The starting design is a nanobody of 121 residues, set against a helix-turn-helix transcriptional regulator from Eubacteriales, or possibly one domain of it. Numbering runs sequentially along each chain.

Target: MYQLDYKAMKAKIDSSGMKQKVVAVKAGMKENHLCLILNGKRKCEAGEYISLCKALDIEPGILVKEVKTYEITGES

Starting binder: QVQLVESGGGLVQAGGSLRLSCAASGFTLSTYNVHWYRQAPGKEREWVAAILSADGSTHYADSVKGRFTISRDNAKNTVYLQMNSLKPEDTAVYYCNVDVSYYYRGTEDYWGQGTQVTVSS

This is the structural model for those sequences.
Amino acid sequence: MYQLDYKAMKAKIDSSGMKQKVVAVKAGMKENHLCLILNGKRKCEAGEYISLCKALDIEPGILVKEVKTYEITGES
Amino acid sequence: QVQLVESGGGLVQAGGSLRLSCAASGFTLSTYNVHWYRQAPGKEREWVAAILSADGSTHYADSVKGRFTISRDNAKNTVYLQMNSLKPEDTAVYYCNVDVSYYYRGTEDYWGQGTQVTVSS
């Protein structure tokens, strides 16, 4: 199972040369809405995720992380 | 047990270079997004750089672009931060960070102990 890595998304935005407000506008959302997503305070819906990836010109599979079902200390 | 250990800090003159290491034990670092942060005395912790696991892409804060390079050595389970053209403003404790998400337990942040970088004028 995978979920949005909001820290990775933030890193992509910060390195893009675009201000967060510009990215939000390109993705069709208010800056405050994007701010909450990037801080993990609001869930990112599938359509919102795709719109953000398009605004950043990246493939959707890049900004996700695997959700573990077990303790990583037991991983071999 | 899961550990991140930073090393490679020290005192260096302005214009000099240092390479920081973040060595992981207890898990495979290459499957996680890895970040470097720094914190100067009296300031909030500041994001510096990231290397993403999905595509290997590297990302930098504007303040370090062109001077710092993040890289990964999977055989050594280690991420590096090469810091060139160092400035006194780069003086801080540098931390590496990995977030791990668990299905029924949420996200756990793992941080190293930090390594001090001091840049003299």

In the starting model, the nanobody sits across two parts of the target: the N-terminal segment with the first helix (M1 to S15), and the C-terminal stretch from G61 to T73. CDR3 does much of the work. Binder S101 hydrogen-bonds to target Q3 and K65, binder S101 and Y103 both pair backbone to backbone with target K68, binder D99 forms a salt bridge with target K7, and binder R105 forms one with target E71. CDR1 contributes N33, hydrogen-bonded to target D5, while CDR2 lays L52 on A8 and K12. Binder V2, F27, V100 and Y102 gather around target I72.

Structures and outcomes alike are computed: they are what a structure prediction model leads us to expect, and real binding may differ. Each variant below is compared with the reference, meaning the best design so far.

**Variant 1: N97→W/Y103→I**

I'd be much obliged if you could tell me whether N97→W/Y103→I is predicted to improve the affinity of this binder for the target.

No, predicted affinity drops, and the starting design remains the reference. In it, N97 hydrogen-bonds to target K7, and the Y103 ring lies on target M1, V67 and T69. The variant's own pose is too uncertain to read. Tryptophan is much bulkier than asparagine, and isoleucine gives up an aromatic ring, so either change could plausibly hurt. Made together, they cannot be told apart.

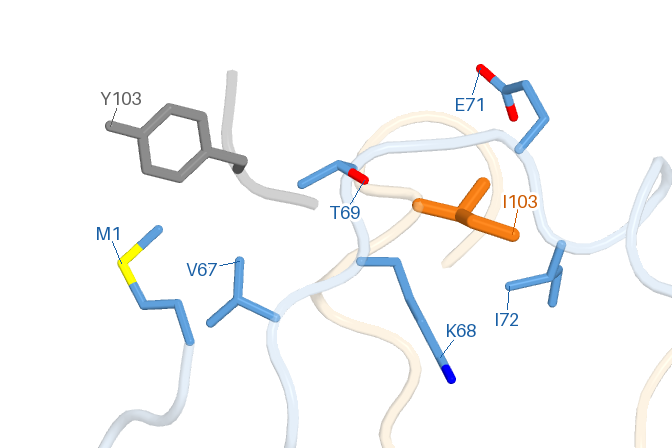
Y103→I laid onto the earlier design's pose, with the old side chain gray, the new one orange, and target residues including M1, V67 and T69 blue. Here and below, any dashes link polar atoms that lie close in one sampled model; the description keeps to bonds found in a majority of the models.

**Variant 2: D55→E**

We would like to know, if possible, whether the D55→E variant should be considered a predicted downgrade from the reference.

No, it is essentially a lateral move by prediction, and the reference is unchanged. D55, in CDR2, rests against target I62. The longer glutamate has no lasting contact with the target, and Y102 also loses its packing on I72. That so little changes suggests the acid at 55 was contributing little, which is plausible for a charged group beside a greasy isoleucine.

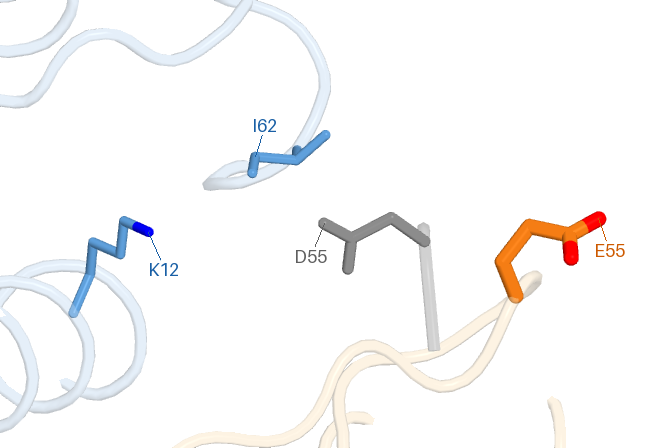
D55→E beside target K12 and I62.

**Variant 3: N33→I**

Should N33→I be considered a gain-of-binding variant, as far as prediction goes?

No, it is predicted to lose binding, so N33 stays. This CDR1 asparagine hydrogen-bonds to target D5. The model does not settle on a trustworthy pose for the variant, but isoleucine's side chain cannot hydrogen-bond at all. The likely reason for the drop is that D5 loses a polar partner and faces a greasy side chain instead.

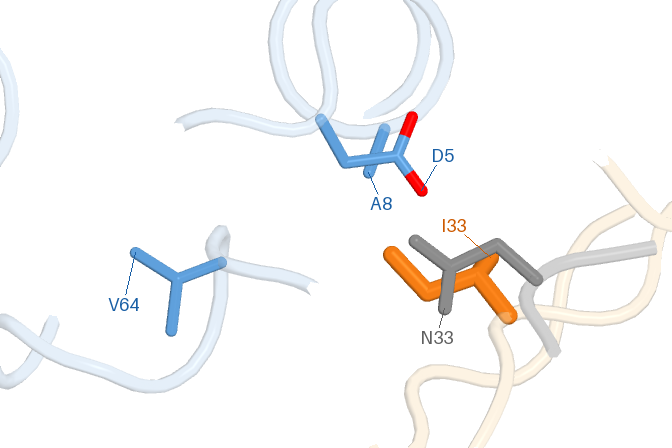
N33→I near target D5, A8 and V64.

**Variant 4: T107→L**

Would the T107→L variant be expected to bind the target less well than the reference?

Yes, less well, and T107 is kept. Threonine here, late in CDR3, only grazes target Q3 and K65, so no strong contact is there to be lost. The variant's pose is uncertain, and the contacts do not explain the result directly. A reasonable inference is that a larger, greasy side chain is unwelcome beside two polar target residues.

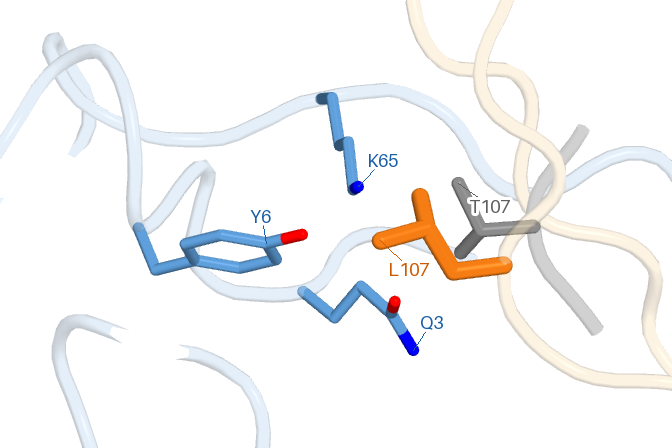
T107→L near target Q3, Y6 and K65.

**Variant 5: S101→N**

I'd be much obliged if you could tell me whether S101→N is predicted to improve the affinity of this binder for the target.

No, predicted affinity drops, and S101 remains. This CDR3 serine is busy: it hydrogen-bonds to target Q3 and K65, packs on K65 and V67, and pairs through its backbone with K68. Asparagine is also polar, so polarity alone does not seem to be enough. Its larger size may be the trouble at so close a contact, though the model gives no dependable pose to confirm this.

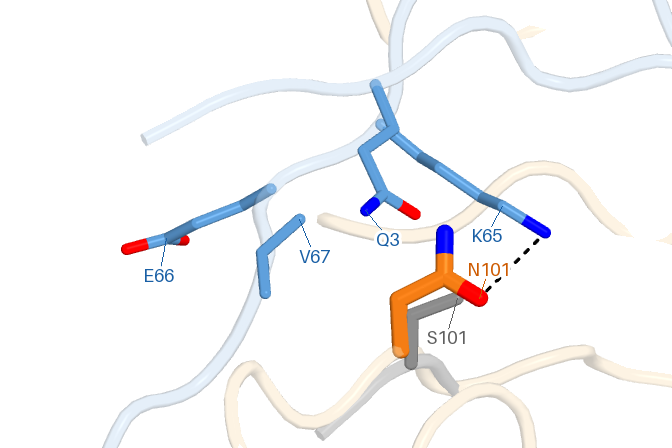
S101→N near target Q3, K65, E66 and V67.

**Variant 6: S101→N/T107→L**

We would like to know, if possible, whether the S101→N/T107→L variant should be considered a predicted downgrade from the reference.

Yes, a downgrade, and neither substitution is carried forward. Each has already been predicted to weaken the same reference by itself, and combining them brings no rescue. S101 again stands to lose its hydrogen bonds to target Q3 and K65, while T107 has only its light touch on the same two residues. With no reliable pose, the likeliest reading is that two larger side chains crowd one small polar patch.

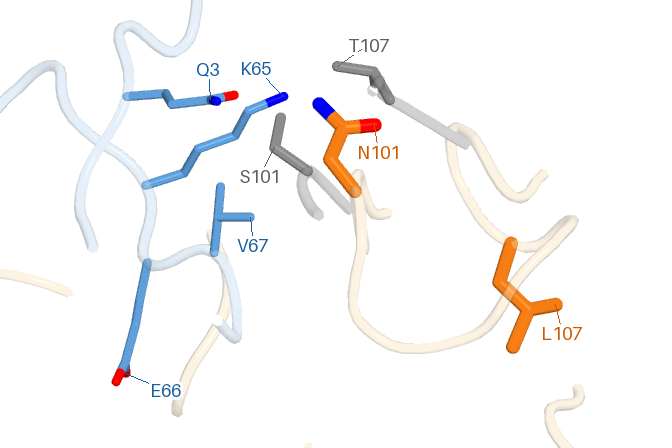
S101→N/T107→L near target Q3, K65, E66 and V67.

**Variant 7: D109→E**

Should D109→E be considered a gain-of-binding variant, as far as prediction goes?

Yes, it is predicted to gain binding, and E109 joins the reference. D109, near the end of CDR3, just brushes target K7. Glutamate keeps the negative charge on a longer side chain and lightly touches both Y6 and K7. The gain may come from bringing that charge closer to the lysine. The visible change is modest, however, and Y103 gives up its packing on T69 at the same time.

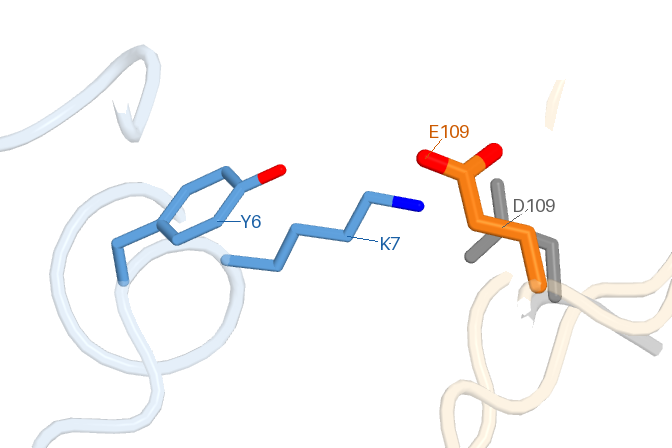
D109→E beside target Y6 and K7.

**Variant 8: S101→D**

Would the S101→D variant be expected to bind the target less well than the reference?

Yes, less well, so S101 stays. This result is instructive because the pose is readable. Aspartate forms a salt bridge with target K65, still packs on K65 and V67, and keeps the backbone pairing with K68. What disappears is the hydrogen bond to Q3. The new salt bridge apparently does not make up for replacing a small, neutral hydroxyl with a larger, charged group.

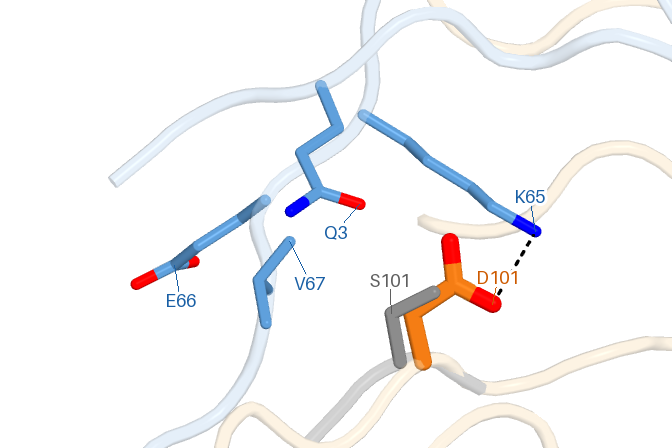
S101→D near target Q3, K65, E66 and V67.

**Variant 9: R105→S**

I'd be much obliged if you could tell me whether R105→S is predicted to improve the affinity of this binder for the target.

No, predicted affinity drops, and R105 is retained. The CDR3 arginine forms a salt bridge with target E71. Serine manages a hydrogen bond to the same residue but carries no charge to answer the glutamate's, which probably accounts for part of the loss. The binder's V2, F27 and V100 also lose their packing on I72.

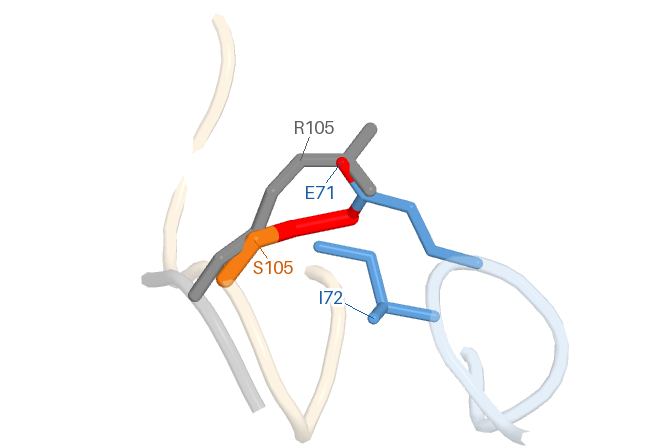
R105→S near target E71 and I72.

**Variant 10: L52→V/S101→D**

We would like to know, if possible, whether the L52→V/S101→D variant should be considered a predicted downgrade from the reference.

Yes, and a large one; both original residues stay. L52, in CDR2, packs on target A8, and S101 holds Q3 and K65. Against this same reference, S101→D alone is predicted to be plainly worse, whereas the pair is far worse. That hints that L52→V adds harm, perhaps because the shorter valine fills less space against A8. It is not tested alone, and the pose is unclear.

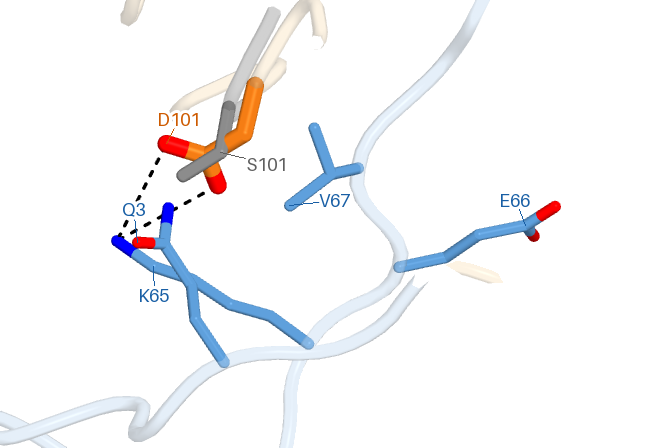
S101→D, from the paired variant, near target Q3, K65, E66 and V67.

**Variant 11: R105→N**

Should R105→N be considered a gain-of-binding variant, as far as prediction goes?

No, it is predicted to lose binding, and R105 stays. Asparagine turns to target Y70, packing on it and hydrogen-bonding to it, but the salt bridge with E71 is gone. As with serine at this position, V2, F27 and V100 lose their contacts with I72. Two different neutral, polar replacements now fall short, which fits the idea that the positive charge opposite E71 matters.

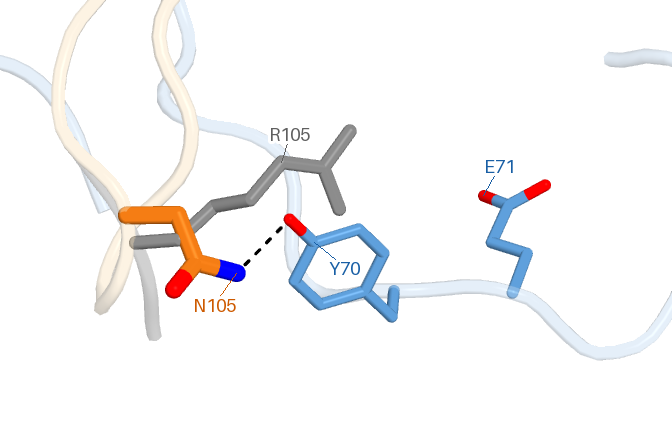
R105→N near target Y70 and E71.

**Variant 12: Y102→E**

Would the Y102→E variant be expected to bind the target less well than the reference?

Yes, less well, and Y102 is kept. This CDR3 tyrosine spreads over target K68, Y70 and E71. Glutamate has no ring to cover that surface, which is the likeliest reason for the drop. The variant's placement is too uncertain to show whether the new acid finds any partner of its own.

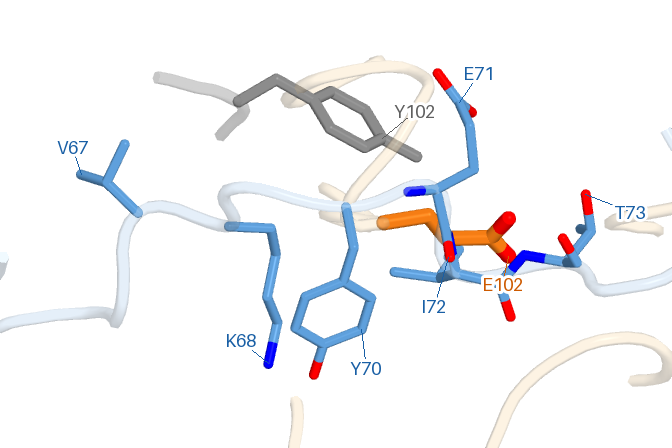
Y102→E laid onto the earlier design's pose, near target K68, Y70, E71 and I72.

**Variant 13: Y32→F/N33→L**

I'd be much obliged if you could tell me whether Y32→F/N33→L is predicted to improve the affinity of this binder for the target.

No, predicted affinity drops sharply, and neither CDR1 substitution is kept. Y32 packs on target K68, and N33 hydrogen-bonds to D5. Phenylalanine differs from tyrosine only by a hydroxyl, but leucine removes the polar group that meets D5, much as isoleucine did earlier. N33→L is therefore the likelier culprit, although the pair does not isolate it and the pose is uncertain.

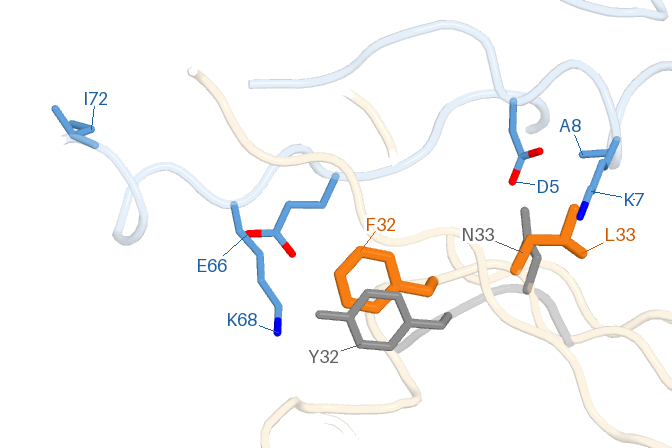
Y32→F/N33→L near target D5, K7, A8 and K68.

**Variant 14: D55→V**

We would like to know, if possible, whether the D55→V variant should be considered a predicted downgrade from the reference.

No, an upgrade, and V55 joins E109 in the reference. Valine only skims target G61 and I62, but removing a charge beside I62 plausibly suits that greasy neighbor. Other contacts shift too. T31 gains a hydrogen bond to K68, N33 one to the backbone of V64, and H35 one to D5. In exchange, W47 leaves D14, A54 leaves I62 and H59 leaves A11.

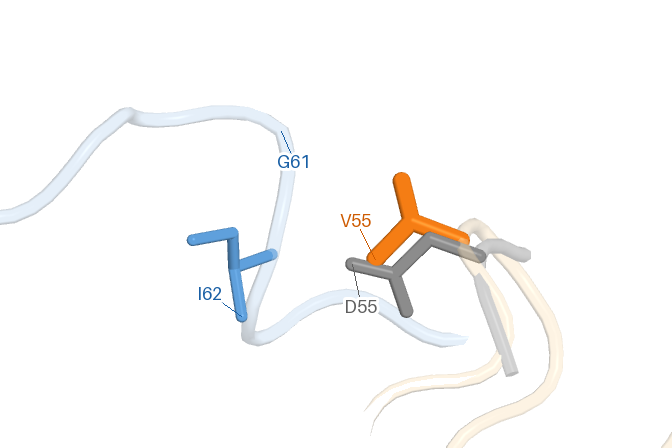
D55→V beside target G61 and I62, with the old binder laid onto the new pose.

**Variant 15: Y32→I/T107→S**

Should Y32→I/T107→S be considered a gain-of-binding variant, as far as prediction goes?

Yes, it is predicted to gain binding, and both I32 and S107 enter the reference. Isoleucine lightly touches target K68 and I72, where tyrosine had packed on them; S107 grazes K65 just as threonine did. Elsewhere, the backbone of T31 now hydrogen-bonds to K68, and D99 exchanges its packing on K7 for a salt bridge with K65. That added charge pairing may help, but the two substitutions cannot be credited separately.

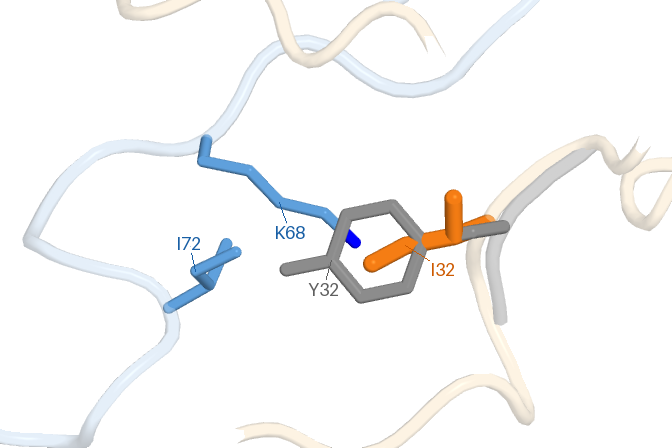
Y32→I near target K68 and I72.

**Variant 16: S101→G**

Would the S101→G variant be expected to bind the target less well than the reference?

Yes, far less well, so S101 stays. Glycine keeps the backbone pairing with target K68 but has no side chain to reach Q3 or K65. Losing the hydroxyl's hydrogen bonds is the simplest explanation for so large a drop. F27 and V100 also come away from I72, and T31 loses its backbone hydrogen bond to K68.

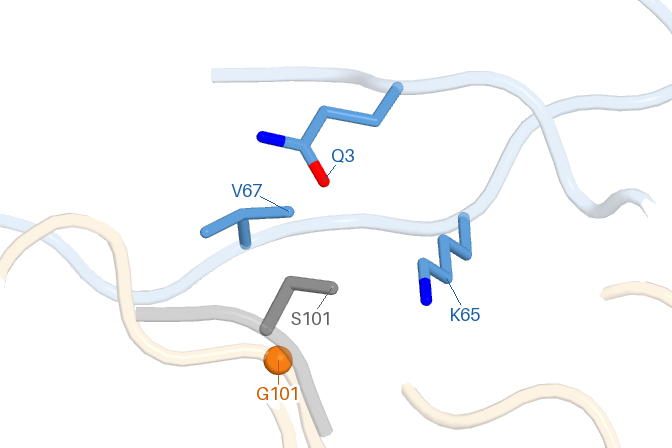
S101→G near target Q3, K65 and V67.

**Variant 17: N33→S/S101→D**

I'd be much obliged if you could tell me whether N33→S/S101→D is predicted to improve the affinity of this binder for the target.

No, predicted affinity drops sharply, and both original residues stay. S33 keeps the hydrogen bond to target D5 but loses the one to the backbone of V64, along with packing on K65. D101 again gains a salt bridge with K65 and loses Q3. New contacts appear from L52 to D5, S53 to the backbone of E66, and A54 to V64, yet F27 and V100 leave I72. The shorter serine may simply reach less than asparagine, but the pair leaves its share unknown.

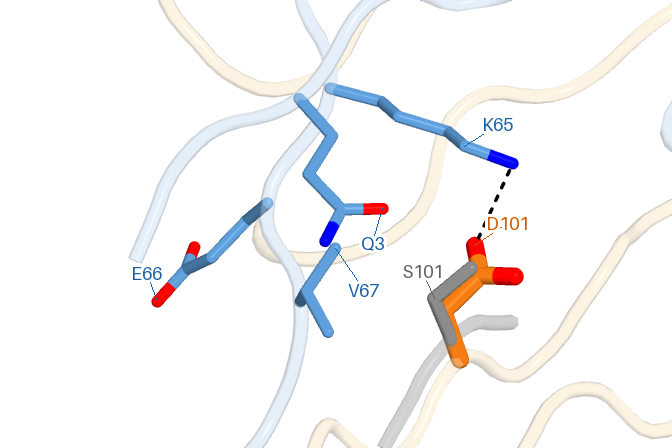
S101→D, from the paired variant, near target Q3, K65, E66 and V67.

**Variant 18: I32→T**

We would like to know, if possible, whether the I32→T variant should be considered a predicted downgrade from the reference.

Yes, a downgrade, and I32 is kept. Threonine makes no lasting contact with the target, where isoleucine at least brushed K68 and I72. Being more polar, it is probably a poorer neighbor for I72. F27 and V100 also lose their packing there, and T31 loses its backbone hydrogen bond to K68. S101 gains packing on V67, evidently too little to compensate.

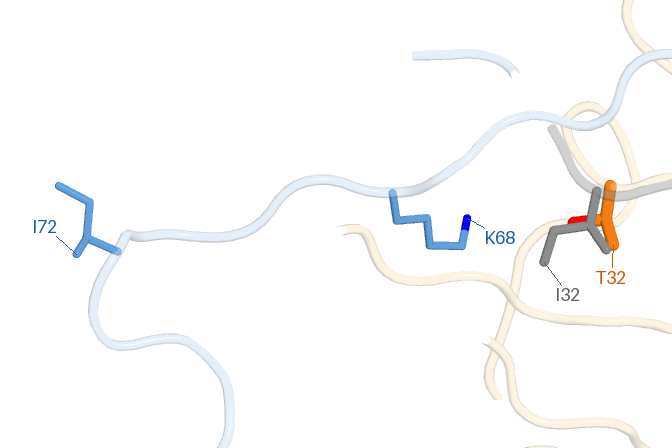
I32→T near target K68 and I72.

**What this target wants from a binder**

The best design overall carries Y32→I, D55→V, T107→S and D109→E, and is predicted to bind far better than the starting nanobody. Its modelled interface is only moderately certain.

Best design: QVQLVESGGGLVQAGGSLRLSCAASGFTLSTINVHWYRQAPGKEREWVAAILSAVGSTHYADSVKGRFTISRDNAKNTVYLQMNSLKPEDTAVYYCNVDVSYYYRGSEEYWGQGTQVTVSS

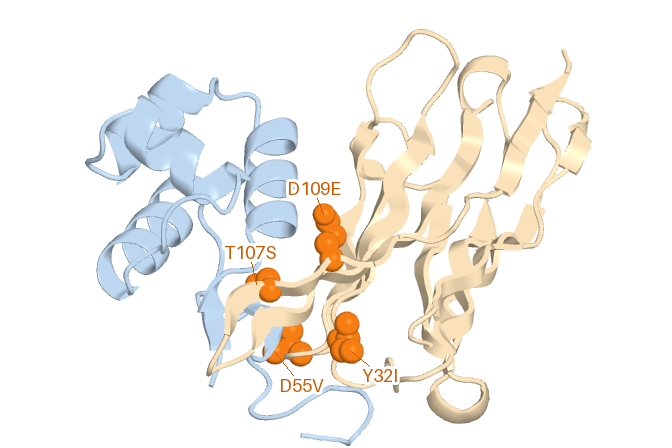
The whole final complex, with the target pale blue, the binder pale orange, and the side chains that differ from the start shown as orange spheres.

The predictions favor a binder that matches this target's charges. Position 105 wants a positive side chain opposite target E71; neutral serine and asparagine both fall short. Position 109 prefers the longer acid, and in the final model E109 forms a salt bridge with target K7. Binder E108, by contrast, lies close to E71 with the same charge, a possible weakness that remains untested.

Position 101 is the most exacting. It wants a small side chain with a hydroxyl, able to meet target Q3 and K65. Asparagine, aspartate and glycine are all predicted to be worse, so neither added size, nor a salt bridge, nor backbone pairing alone is enough.

Position 33 wants a polar side chain that can reach target D5, and asparagine is the best seen. Isoleucine fails alone; leucine and serine fail only in company, so their verdicts are less secure. Position 102 favors a broad aromatic over an acid, and 103 may want its ring too, though that was tested only alongside a change at 97. L52 is best left in place, with similar caution.

Around target I62 and I72, greasy side chains are favored: valine beats either acid at 55, and isoleucine beats threonine at 32. Whether isoleucine also beats the original tyrosine is less certain, since it arrived together with T107→S. At 107 itself, small and polar looks safer than leucine.

The broad lesson is to avoid trading a well-fitted polar contact for bulk or grease, and to avoid assuming that a new salt bridge will repay what it displaces.